Biochemist: The target is a bacterial HypC/HybG/HupF family hydrogenase formation chaperone: MCLAIPGELVSIDASGVMPMGVVRFAGVSRTVCLACTPEARVGDYVVVHAGYAMAVVDAAAAQETLALLGQ

The starting nanobody is: QLQLVESGGGLVQAGGSLRLSCTASGFAVAMGWFRQGPGKEREFVASIIVFDGSTYYADSVKGRFTISRDNAKNTLYLQMNSLKSEDTAVYYCAASTIQYIRPQTTVEDYNYWGKGTRVTVSS

Predicted structure:
Amino acid sequence: MCLAIPGELVSIDASGVMPMGVVRFAGVSRTVCLACTPEARVGDYVVVHAGYAMAVVDAAAAQETLALLGQ
Amino acid sequence: QLQLVESGGGLVQAGGSLRLSCTASGFAVAMGWFRQGPGKEREFVASIIVFDGSTYYADSVKGRFTISRDNAKNTLYLQMNSLKSEDTAVYYCAASTIQYIRPQTTVEDYNYWGKGTRVTVSS
């Protein structure tokens, strides 16, 4: 199991074959493929690995994780 | 290719009501209505997020206009009540395949547009 920093999904582009999203982390944003997380919605927090969103995480849990990593 | 066809425009007396329709030929994640009065820039009226039905309204129409969508017919509506002369404009249906976390209230937020339907409000 890989622990990764969650990021906020701030946009979804549904125009192509694979849905793509922009994920915002503190300091950077990344475009990721959402094909593995078709349930992801704008405003969700997601865990990213190798250019893919791998899991949708609860916002409260994500904020707790981010607070721990900032310390 | 997404195509949008508006209908329902016409002449109406001030204080009256009118319902606009927009039929879409494809999938969109956000839809909205804009309007353009004579000599003015296209301005935001209302928007709806297809997924959850969330709506946003320009302050000038809040409480008088209602945006809604029929998913089965792939049709967007704008119910316009208590119409005023300043509501006179060409009304445009707009759609996007991109959803943003922020409200989508600008022309740049939409990449598909109808040809417009004219609404004239007389006193």

Where do they meet?

Structural biologist: At the target strand from Glu8 to Asp13, the following Ala14 and Ser15, and a neighbouring stretch from Ala40 to Gly43. Numbering is sequential along each chain, with no antibody scheme. Binder Thr97, Gln99 and Ile101 form backbone hydrogen bonds with target Ala14, Ile12 and Val10 respectively, like paired strands. All structures and outcomes here are predictions, with no measurements behind them.

Biochemist: With that nanobody as the template, what does I98L do?

Structural biologist: It ranks far worse. Binder Ile98 rests against target Asp13, whereas the leucine variant has no reliable pose. The side chains are isomers, so shape probably matters: isoleucine branches near the backbone, which suits an extended strand.

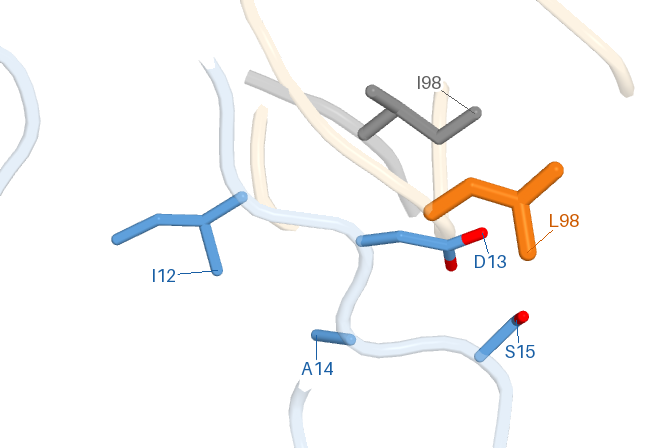
I98L laid onto the template's pose near target Ile12 to Ser15, with the old side chain gray, the new one orange and target residues blue. These views use one predicted model apiece and draw its polar contacts as dashes; the description keeps to bonds found in a majority of the models.

Biochemist: And Q99T/Y100T?

Structural biologist: A far poorer predicted binder. Binder Gln99 lies against target Val42 and Tyr100 against Ser11; with threonines, the placement becomes uncertain. Shorter side chains may not reach, though neither mutation can be blamed separately.

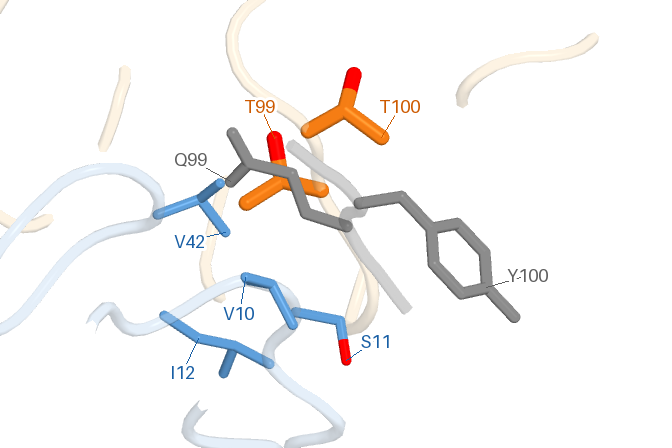
Q99T/Y100T beside target Val10, Ser11, Ile12 and Val42.

Biochemist: What about I98Y?

Structural biologist: It is expected to hurt greatly. No dependable arrangement replaces the isoleucine's contact with target Asp13, perhaps because the ring is too bulky.

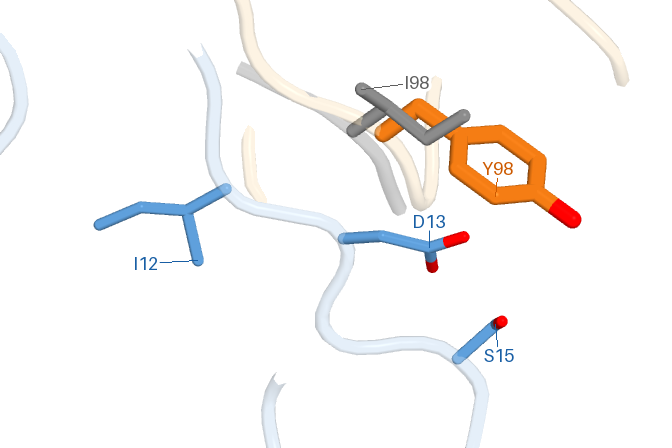
I98Y laid onto the template's pose near target Ile12, Asp13 and Ser15.

Biochemist: How does A28T/T97Q fare?

Structural biologist: It ranks better and becomes the template. Binder position 28 makes no lasting target contact either way. Gln97, like threonine, hydrogen-bonds through its backbone to target Ala14 and touches Ser15. The contacts explain neither the gain nor which mutation supplies it.

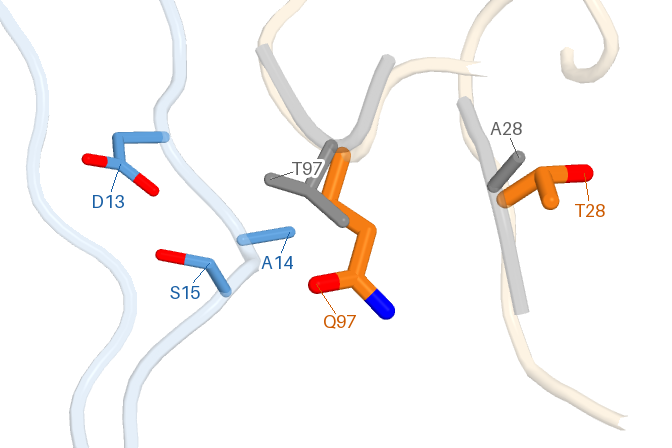
A28T/T97Q with target Asp13, Ala14 and Ser15.

Biochemist: And I98H/Q99N?

Structural biologist: That is predicted to bind far worse. The original residues meet target Asp13, Ile12 and Val42, but the variant cannot be placed with confidence. The polar ring, the shorter amide or both could be responsible.

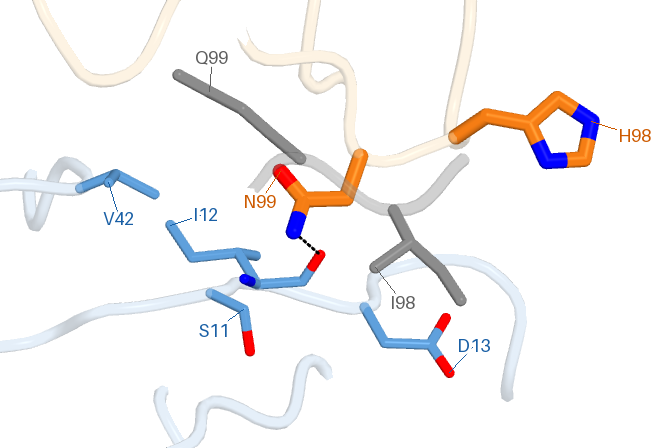
I98H/Q99N near target Ser11, Ile12, Asp13 and Val42.

Biochemist: What does I101P do?

Structural biologist: It ranks far worse, without a credible pose. Binder Ile101 nestles against target Val10 and Val42 and hydrogen-bonds to the Val10 backbone. Proline lacks an amide hydrogen and probably disrupts that pairing.

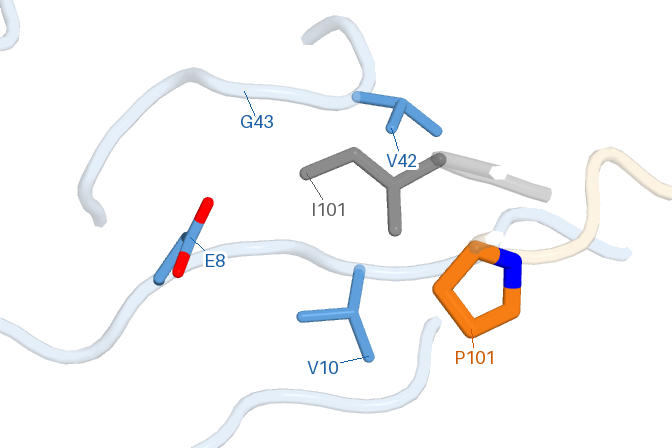
I101P beside target Glu8, Val10, Val42 and Gly43.

Biochemist: What about I98V/Q99N?

Structural biologist: A much poorer predicted binder. Contacts with target Asp13, Ile12 and Val42 give way to an uncertain pose. Valine retains isoleucine's branching, but the accompanying asparagine prevents judging it alone.

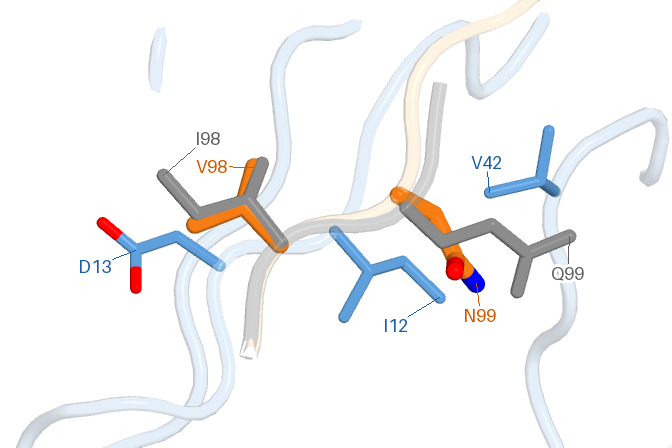
I98V/Q99N laid onto the template's pose near target Ile12, Asp13 and Val42.

Biochemist: And I98K?

Structural biologist: It ranks far worse. Lysine keeps the contact with target Asp13 and adds a salt bridge, so the contacts don't explain the drop. Possibly an exposed charge pair cannot compensate for losing isoleucine's compact, strand-favoring shape.

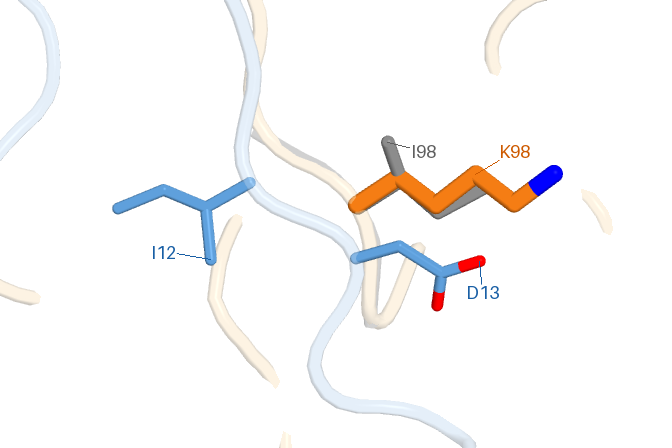
I98K with target Ile12 and Asp13.

Biochemist: How does F51R fare?

Structural biologist: It is predicted to bind better and joins the template. Binder Phe51 leans on target Arg41, and arginine does too, bringing like charges close. Arginines can stack their flat ends, but that is conjecture here; the contacts leave the gain unexplained.

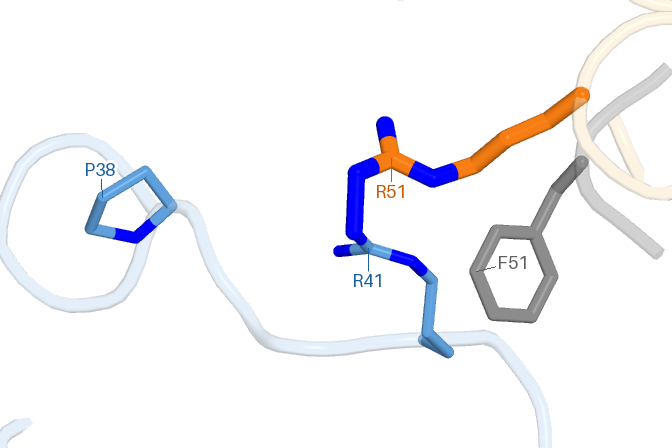
F51R near target Pro38 and Arg41.

Biochemist: What about I101L?

Structural biologist: It ranks worse. In this template, binder Ile101 touches target Glu8, Val10, Val42 and Gly43. Leucine retains the backbone bond to Val10 and the other contacts except Val42, suggesting its branching fits this hydrophobic patch less well.

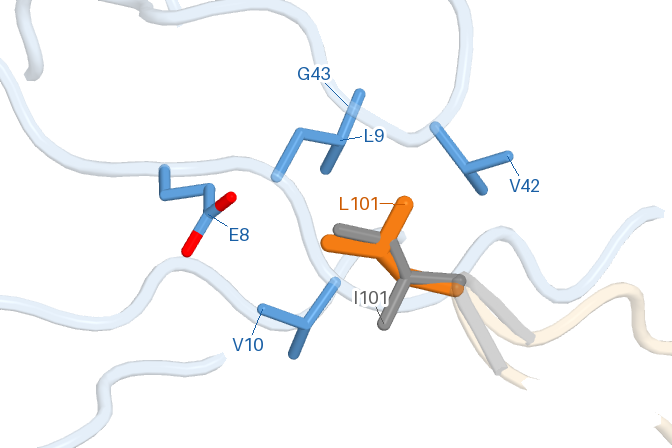
I101L among target Glu8, Val10, Val42 and Gly43.

Biochemist: And I101S?

Structural biologist: Expected to hurt badly, and no trustworthy pose emerges. Small, polar serine presumably cannot cover the target valines as isoleucine does.

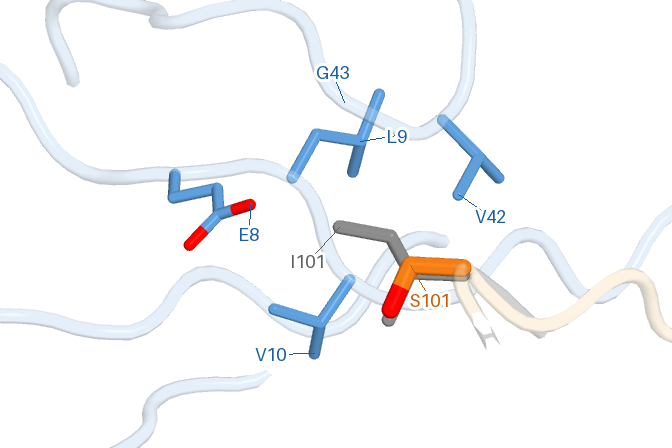
I101S near target Glu8, Val10, Val42 and Gly43.

Biochemist: What does I101P do in this template?

Structural biologist: Again it ranks far worse, with no settled placement. Binder Arg51 apparently cannot offset disturbing the backbone pairing with target Val10.

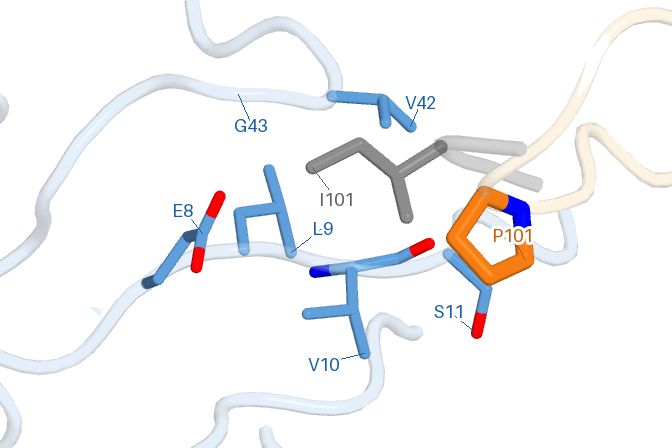
I101P with target Glu8 to Ser11, Val42 and Gly43.

Biochemist: How about I101Q?

Structural biologist: Predicted to bind much worse, and its pose is uncertain. Glutamine has the length that serine lacks, but its polar amide probably suits target Val10 and Val42 poorly.

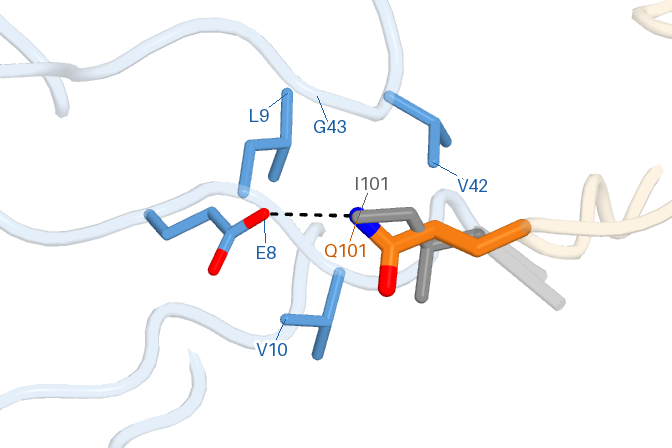
I101Q beside target Glu8, Val10, Val42 and Gly43.

Biochemist: And I101Y?

Structural biologist: A far poorer predicted binder, with no reliable placement. Tyrosine offers hydrophobic surface but may be too large for isoleucine's niche by the target valines. Ile101 stays.

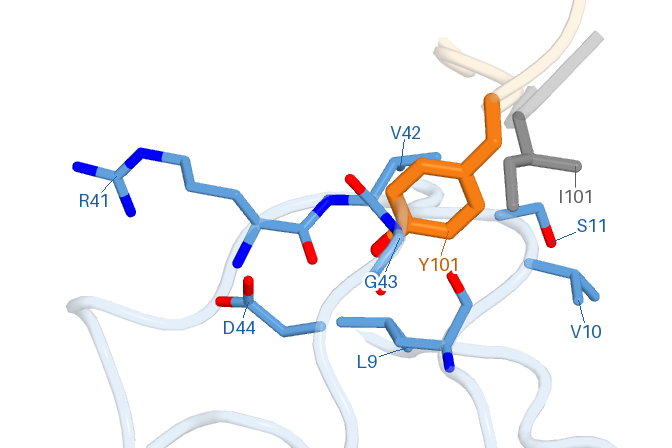
I101Y laid onto the template's pose near target Leu9 to Ser11 and Arg41 to Asp44.

Biochemist: What does V29L do?

Structural biologist: It is expected to help, and is carried forward. Binder Val29 only grazes target Ala14, while leucine settles against both Ile12 and Ala14. That added hydrophobic contact plausibly outweighs binder Ile101 losing touch with target Gly43.

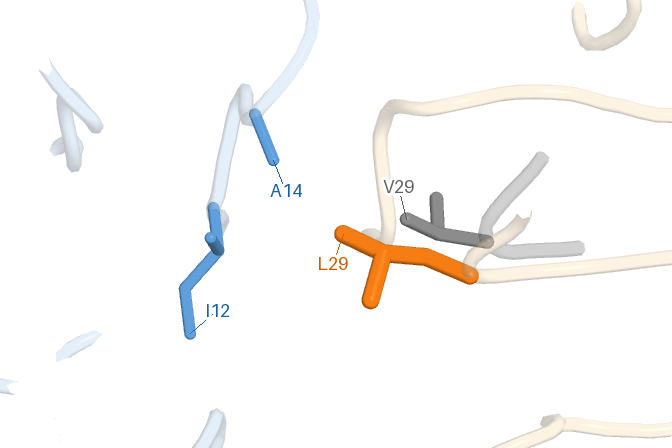
V29L with target Ile12 and Ala14.

Biochemist: And Q97Y/Y100F?

Structural biologist: It ranks far worse, and the nanobody shifts. Binder position 97 trades target Ala14 and Ser15 for Leu3 and a backbone hydrogen bond to Thr65; position 100 leaves Ser11 for Val47 and Ala55. Binder Phe27, Leu29 and Ile98 lose target Ala14, Ile12 and Asp13 respectively. The new contacts seem a poor exchange, though either mutation could cause the move.

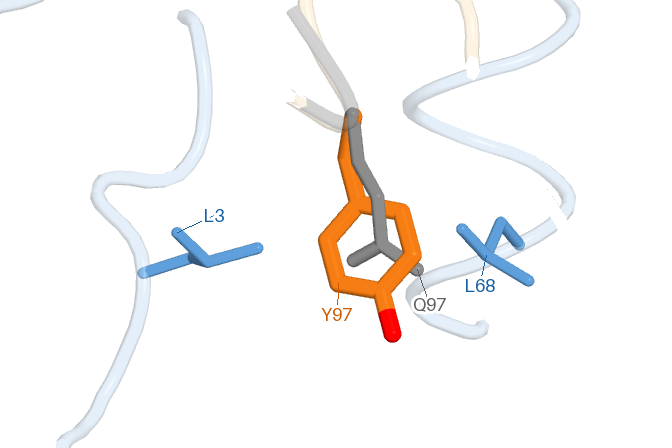
Q97Y near target Leu3 and Leu68, with the old binder laid onto the new pose.

Biochemist: Which design ranks best overall?

Structural biologist: The one carrying A28T/V29L/F51R/T97Q. It ranks far better than the start and has a confidently predicted interface: QLQLVESGGGLVQAGGSLRLSCTASGFTLAMGWFRQGPGKEREFVASIIVRDGSTYYADSVKGRFTISRDNAKNTLYLQMNSLKSEDTAVYYCAASQIQYIRPQTTVEDYNYWGKGTRVTVSS

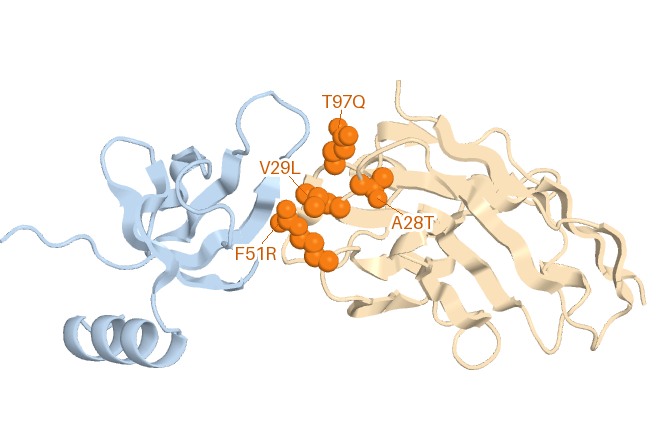
The final complex, target pale blue and binder pale orange, with the A28T/V29L/F51R/T97Q side chains as orange spheres.

Biochemist: So what does this target want from a binder?

Structural biologist: The predictions favor an extended binder segment whose backbone at 97, 99 and 101 pairs with target Ala14, Ile12 and Val10. They favor isoleucine at 98, against target Asp13, and at 101, over target Val10 and Val42; even leucine ranks worse at both. Binder Gln99 and Tyr100 are worth keeping, though they change only in double mutations.

Around that core, they favor hydrophobic Leu29 reaching target Ile12 and Ala14, Arg51 beside target Arg41, and Thr28 together with Gln97. Binder Phe27 also touches Ala14 but is never varied. They disfavor proline, polar or bulky residues at 101, tyrosine at 98, and trading Ile98 for a lysine salt bridge.